The surface covered by this binder was a patchwork of strands, loops and a stretch of helix, rich in lysine and arginine, with acidic and hydrophobic side chains scattered among them. It belonged to a bacterial ParE-like toxin domain protein of a type II toxin-antitoxin system.

Target sequence: MTRIAEVIQAPVFEKQKKKLHKQDIKNLDTAVRTIINNPVAGDMKKGDLQGIRVYKYKSNDRQILLAYKVSDSTLFLYAFGSHENFYRDLKKYLQK

The starting design was a helical minibinder of 71 residues: PSAAELERRLDILFRRRARAERAMDRVQAKIDAAKSDAERARLQDRHDRLQQRAFRVGDRIDAVFDELQSQ

Structure prediction before any mutation:
């Protein structure tokens, strides 16, 4: 069973987090802790997003998606947000 | 179904979710203004049902997006 030893935030993820209010940050941090404790919690994506998992959580009555990948013992946090903008932003980031 | 049809389905689903979320916001305003616990409880229940509807639409959006990615 893989233990997470390191968490790396992509630049997109960091920028999104800076825009959050305190309660949203608490909800995001809870979601990240859930992933650290169970790295397979998110659904594995296919096609252009192969290797990426997406975890859904609730924040302020809204459903939020969080994209991540685990490689070795490192958790990579790529992006979070609502559906359409989330997937479009994720694809653009990964194409770079 | 073609990629064009799947994209039309996404547009419909996004509009449905936006309608449910706007309805949630209107009910929230009524919750904030409620004068009795009984009224507040009824409104909270309606808010929760609208939220579940929005979440179910979100699941459908995910499924359509997954199908688009497989083409």
């Amino acid at each position: 069973m893989t233990r997470i030893a390191e968490v790396i935030q992509a630049p997109v993820f960091e920028k999104q987090k800076k825009k959050l209010h305190k309660q949203d940050i608490k909800n995001l941090d809870t979601a990240v802790r859930t992933i650290i404790n169970n790295p397979v919690a998110g659904d594995m994506k296919k096609g252009d997003l192969q290797g990426i998992r997406v975890y859904k959580y609730k924040s302020n009555d809204r459903q939020i998606l969080l994209a991540y990948k685990v490689s070795d013992s490192t958790l990579f946090l790529y992006a979070f947000g609502s559906h359409e903008n989330f997937y479009r932003d994720l694809k653009k980031y990964l194409q770079k | 179904p073609s990629a064009a049809e799947l994209e039309r389905r996404l547009d419909i689903l996004f509009r449905r979710r936006a309608r449910a979320e706007r309805a949630m916001d209107r009910v929230q305003a009524k919750i904030d203004a409620a004068k009795s616990d009984a009224e507040r409880a009824r409104l909270q229940d309606r808010h929760d049902r609208l939220q579940q509807r929005a979440f179910r639409v979100g699941d459908r959006i995910d499924a359509v997006f997954d199908e688009l990615q497989s083409q």

All structures and effects on binding were computed with a model, and none was measured.

Two binder helices met the target. On the first, F14 and R17 lay against target H83, with F14 also reaching target E84, while E21 and D25 formed salt bridges with target R62. Along the second, H47 and Q51 met target D61, F55 rested on target K58, R62 and Q63, and G58, I61 and D62 gathered around target H83. Binder F65 lay against target Y87, and binder D59, D62 and D66 paired with the target lysines K56 and K45.

The binder with Q69M was predicted to outbind the starting design. Near the end of the second helix, the glutamine had only grazed target K46, G47, D48 and K91, whereas methionine settled against target L49, plausibly a better partner for a nonpolar chain. Binder F65 also reached that leucine, I61 reached target Y87, and E7 gained a salt bridge with target K91, although R17 and Q51 each lost a hydrogen bond. The substitution was carried forward.

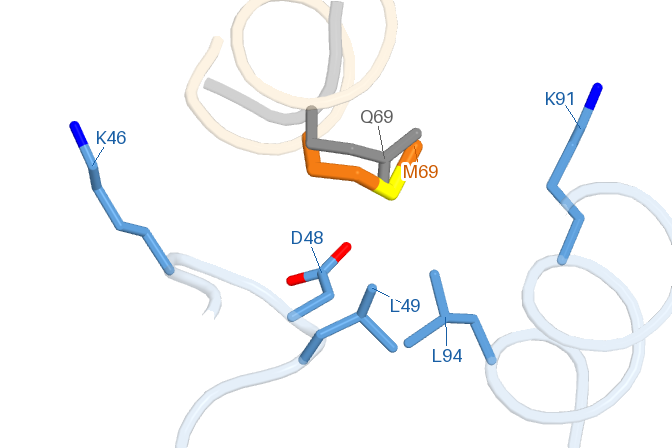
Q69M beside target K46, D48, L49, K91 and L94, with the old side chain in gray, the new one in orange and the target residues in blue. The close-ups each come from a single predicted structure, whose polar contacts are dashed; only those that persist from model to model count as bonds in the text.

For E7M, the model expected binding to fall sharply. The glutamate, early in the first helix, had paired with target K91, and with methionine in its place the binder could not be reliably positioned. Loss of the charge pair was a likely cause, and E7 was retained.

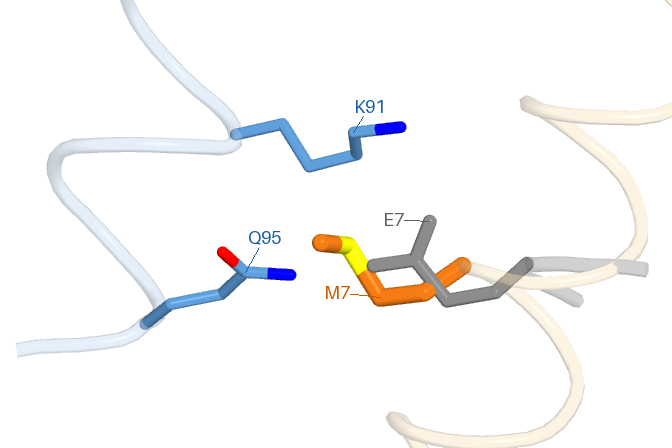
E7M with target K91 and Q95.

The F14L variant, modelled in complex with the target, was seemingly a much weaker binder than the best design so far. The ring on the first helix had covered target H83 and E84, but the smaller, branched leucine yielded no dependable complex from which to read new contacts. Hydrophobic character alone was apparently not enough here, and the variant was set aside.

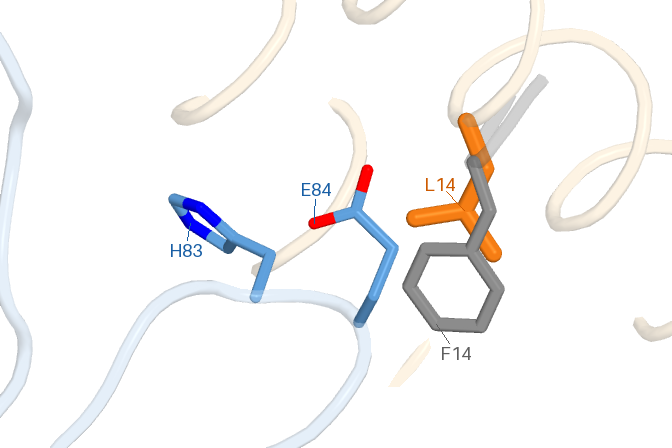
F14L with target H83 and E84.

Our model suggested that F55M hindered recognition of the target. From the second helix, phenylalanine had lain across target K58 and Q63, while methionine only brushed Q63. A broad, flat ring probably covered the aliphatic stems of these polar residues better than a flexible chain could. Phenylalanine stayed.

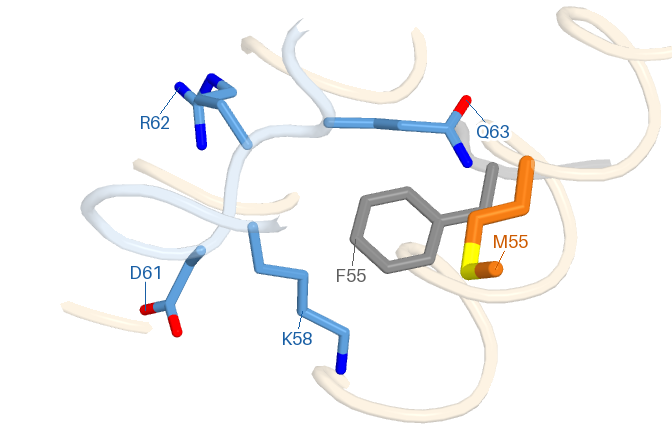
F55M with target K58, D61, R62 and Q63.

The binder with F55N was predicted to underperform the best design so far. The short, polar asparagine likewise gave up the packing against target K58 and scarcely reached Q63. A new hydrogen bond from binder Q51 to target K58 did not appear to repay the loss, and the substitution was dropped.

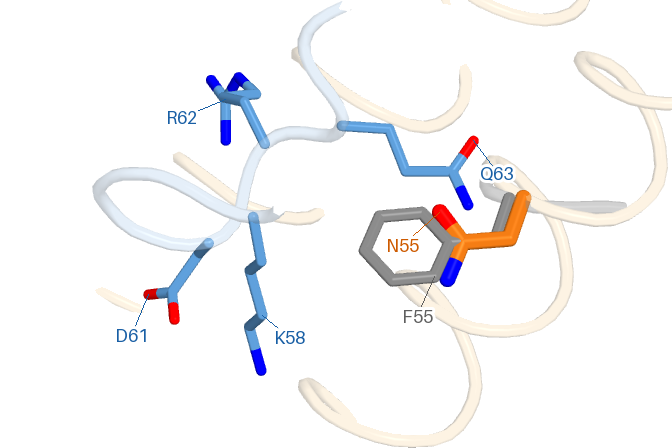
F55N with target K58, D61, R62 and Q63.

For M24I, the model expected a steep fall in binding. This first-helix methionine had made only glancing contact with target D61 and R62, yet isoleucine left the binder without a credible placement. The contacts did not explain so large an effect, although a beta-branched side chain may have disturbed the helix or its packing. Methionine was kept.

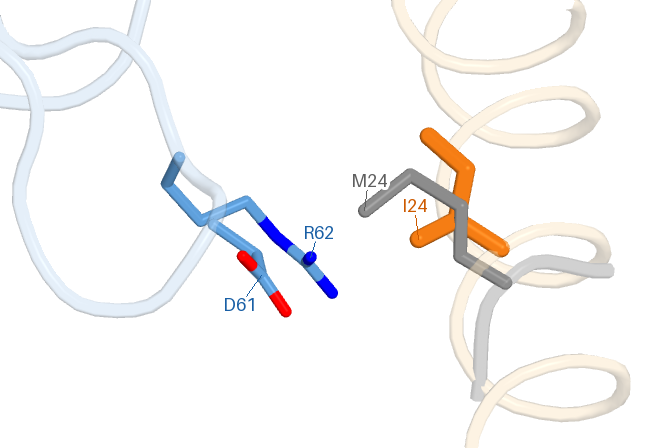
M24I with target D61 and R62.

Modelled with the target, the F14D variant was seemingly a stronger binder. Aspartate barely reached target H83 and E84, against which the ring had packed, and no contact was gained elsewhere, so the contacts offered no explanation. One possibility, consistent with the poor showing of leucine, was that added negative charge suited the generally basic surface, despite the nearby target E84. The best design so far now carried F14D/Q69M.

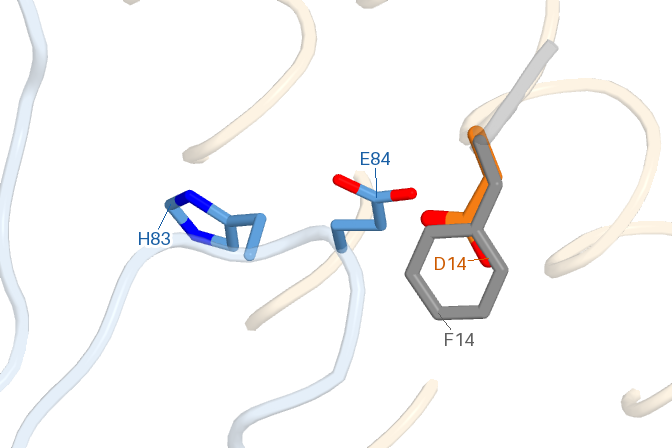
F14D with target H83 and E84.

Our model suggested that D66L impaired recognition. The aspartate, late in the second helix, had formed a salt bridge with K45 in a target loop, whereas leucine found no lasting partner. A charge pair had apparently been surrendered with no packing in return, and D66 remained.

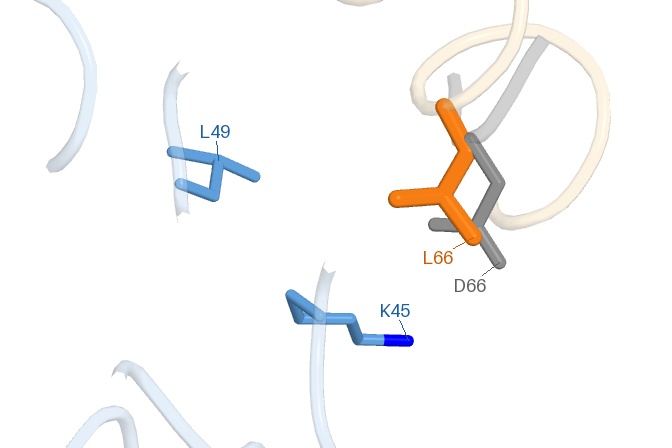
D66L with target K45 and L49.

The binder with F65K was predicted to fall far short of the best design so far. The second-helix phenylalanine had nestled against target L49 and Y87, and with lysine no trustworthy arrangement of the complex emerged. A positive charge was presumably ill suited to a hydrophobic patch on an already basic surface. The variant was discarded.

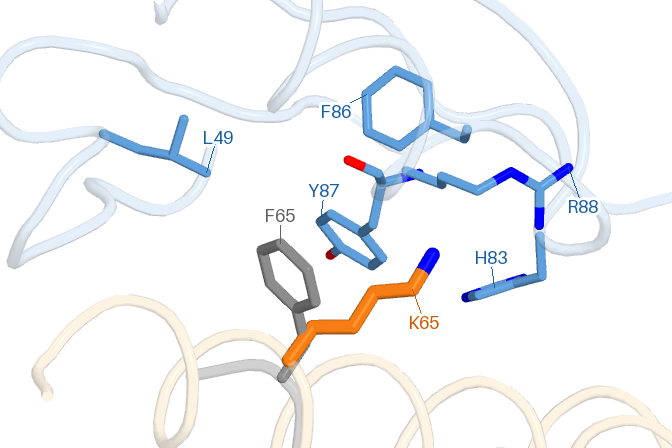
F65K, superimposed on the earlier design's pose, with target L49, H83, F86, Y87 and R88.

For M69F, the model expected binding to rise. Methionine had by then been resting on target L49 and K91. Phenylalanine kept both, extended the packing to target D48 and Y87, and formed a hydrogen bond between its own backbone and that of D48. The larger, rigid ring seemed to span the gap between the target's loop and helix. Elsewhere, target R88 gained a salt bridge with binder E7 and packing from binder F65, while binder I61 lost touch with target Y87. Phenylalanine was carried forward alongside D14.

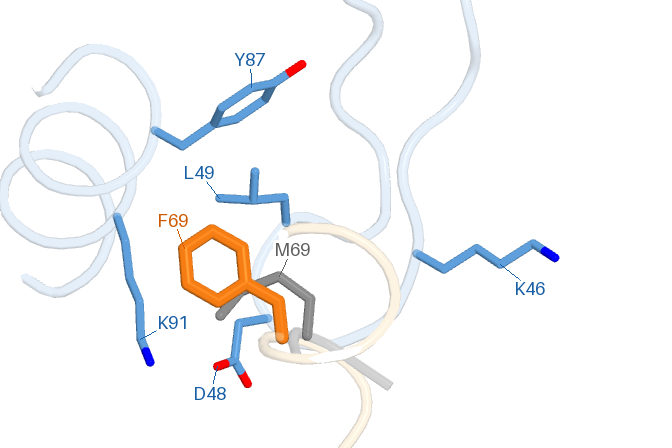
M69F with target K46, D48, L49, Y87 and K91.

The R17F variant appeared in the model to be a weaker binder. On the first helix, arginine had both packed against target H83 and E84 and formed a salt bridge with E84. Phenylalanine covered these residues and target S82 but could not pair with a charge. Other contacts shifted too: binder D14 and R22 gained salt bridges with target R88 and E84, respectively, and M24 met target R62, while binder E7 lost target R88 and E21 lost target R62. The new arrangement seemed a poor exchange, and R17 stayed.

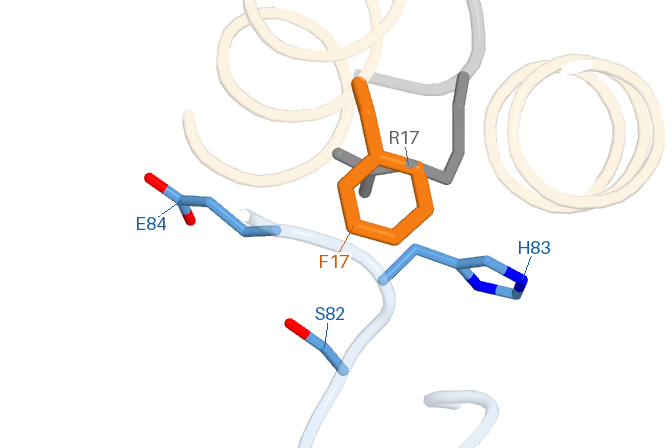
R17F with target S82, H83 and E84.

Our model suggested that E7Y hindered recognition of the target. The glutamate had been paired with target R88, and tyrosine made no consistent contact in its place. Together with the methionine result, this implied that the position needed a negative charge facing the basic residues of the target helix. Glutamate was again retained.

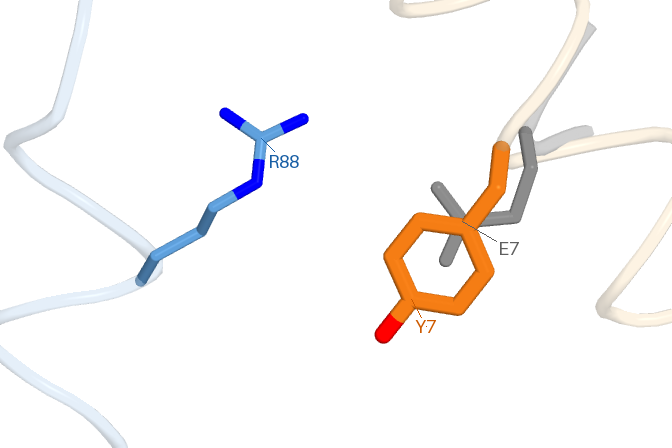
E7Y with target R88.

The binder with G58V was predicted to underperform the best design so far by a wide margin. Glycine, in the second helix, had made a backbone hydrogen bond to target H83. Valine instead packed against target Q63 and L65, while binder D62 lost its own hydrogen bond to H83 and binder F65 lost contact with target R88. On the first helix, E7 switched from target R88 to K91, D14 came against target E84, and D11 brought a like charge close to that same glutamate. The added bulk probably prevented the close approach that glycine allowed, and it was not adopted.

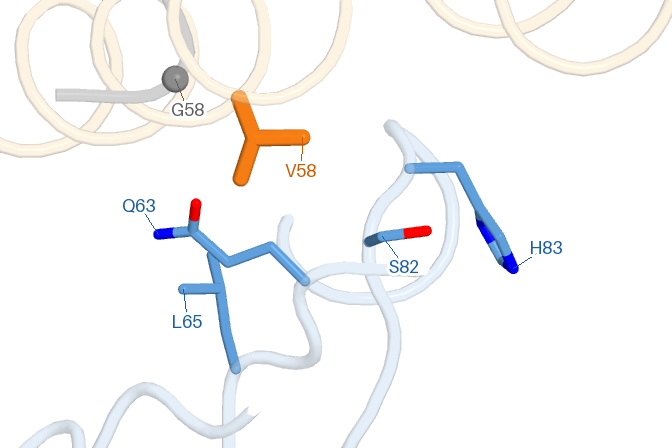
G58V with target Q63, L65, S82 and H83.

For D14F, a return to the original residue, the model expected binding to fall. Aspartate had only skimmed target E84, whereas the ring again covered target H83 and E84, and binder R17 regained a hydrogen bond to H83. As before, the richer contacts failed to account for the outcome. The predicted preference for aspartate thus held with either methionine or phenylalanine at binder position 69, and D14 was kept.

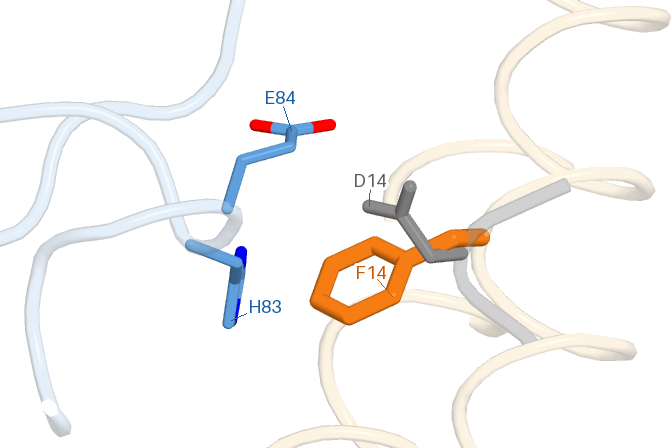
D14F with target H83 and E84.

The R17K variant, modelled in complex with the target, was seemingly about the same as a binder. Lysine preserved the salt bridge with target E84 and the packing against H83, losing only the packing against E84. Set beside R17F, this suggested that a positive charge on a long chain mattered more than the particular shape of arginine. The best design so far was left unchanged.

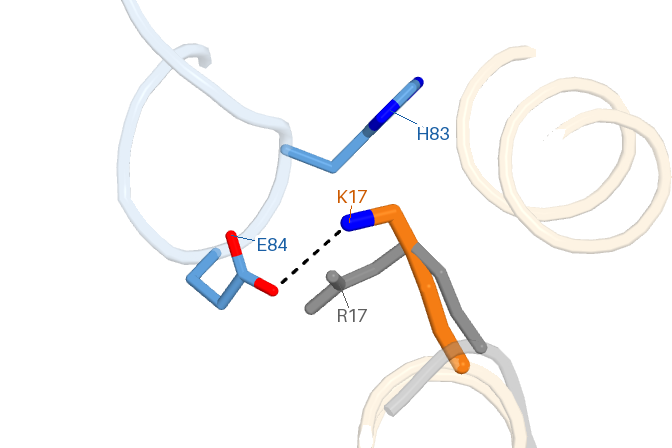
R17K with target H83 and E84.

Our model suggested that F55K severely hindered recognition. The ring had rested on target K58, R62 and Q63, and the lysine variant could not be placed with any certainty. Like methionine and asparagine, lysine removed the aromatic surface, but it also brought a positive charge toward two basic residues, which may explain the heavier penalty. It was not carried forward.

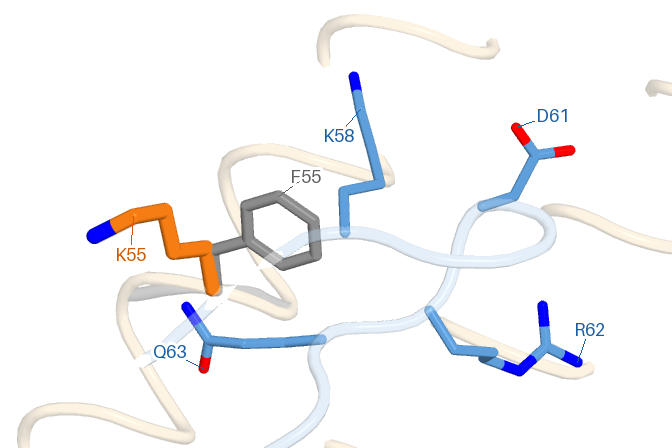
F55K, superimposed on the earlier design's pose, with target K58, D61, R62 and Q63.

The best design overall differed from the start by F14D/Q69F. It was predicted to bind far better than the starting design, and its interface was modelled with confidence.

Final sequence: PSAAELERRLDILDRRRARAERAMDRVQAKIDAAKSDAERARLQDRHDRLQQRAFRVGDRIDAVFDELFSQ

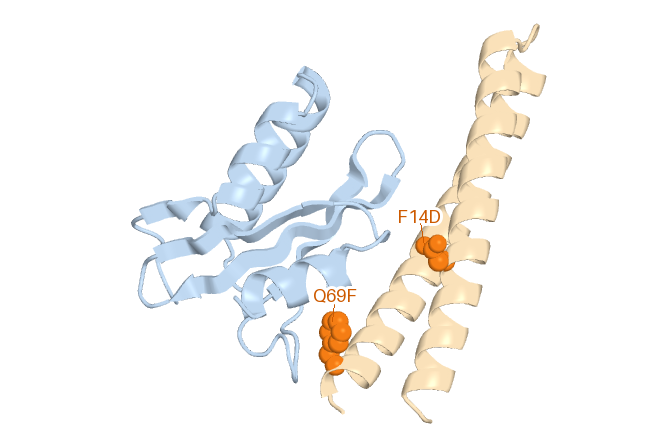
The whole final complex, with the target in pale blue, the binder in pale orange and the side chains changed by F14D/Q69F as orange spheres.

The predictions favored a binder whose second helix presented three aromatic rings: F55 across target K58, R62 and Q63, F65 against target Y87 and R88, and F69 among target D48, L49, Y87 and K91. They also favored glycine at binder position 58, where the backbone met target H83. Around this core, they favored complementary charges, with an acid at binder position 7 for target R88 or K91, another at 66 for target K45, and arginine or lysine at 17 for target E84. The salt bridges from binder E21 and D25 to target R62, and from D59 and D62 to target K56, were present in the final model, though those positions were never varied. At binder position 14, aspartate was preferred to phenylalanine or leucine despite making little contact. The changes to avoid, by these predictions, were lysine in place of the rings at 55 and 65, smaller side chains at 55, uncharged replacements at 7, 17 and 66, and beta-branched residues at 24 and 58.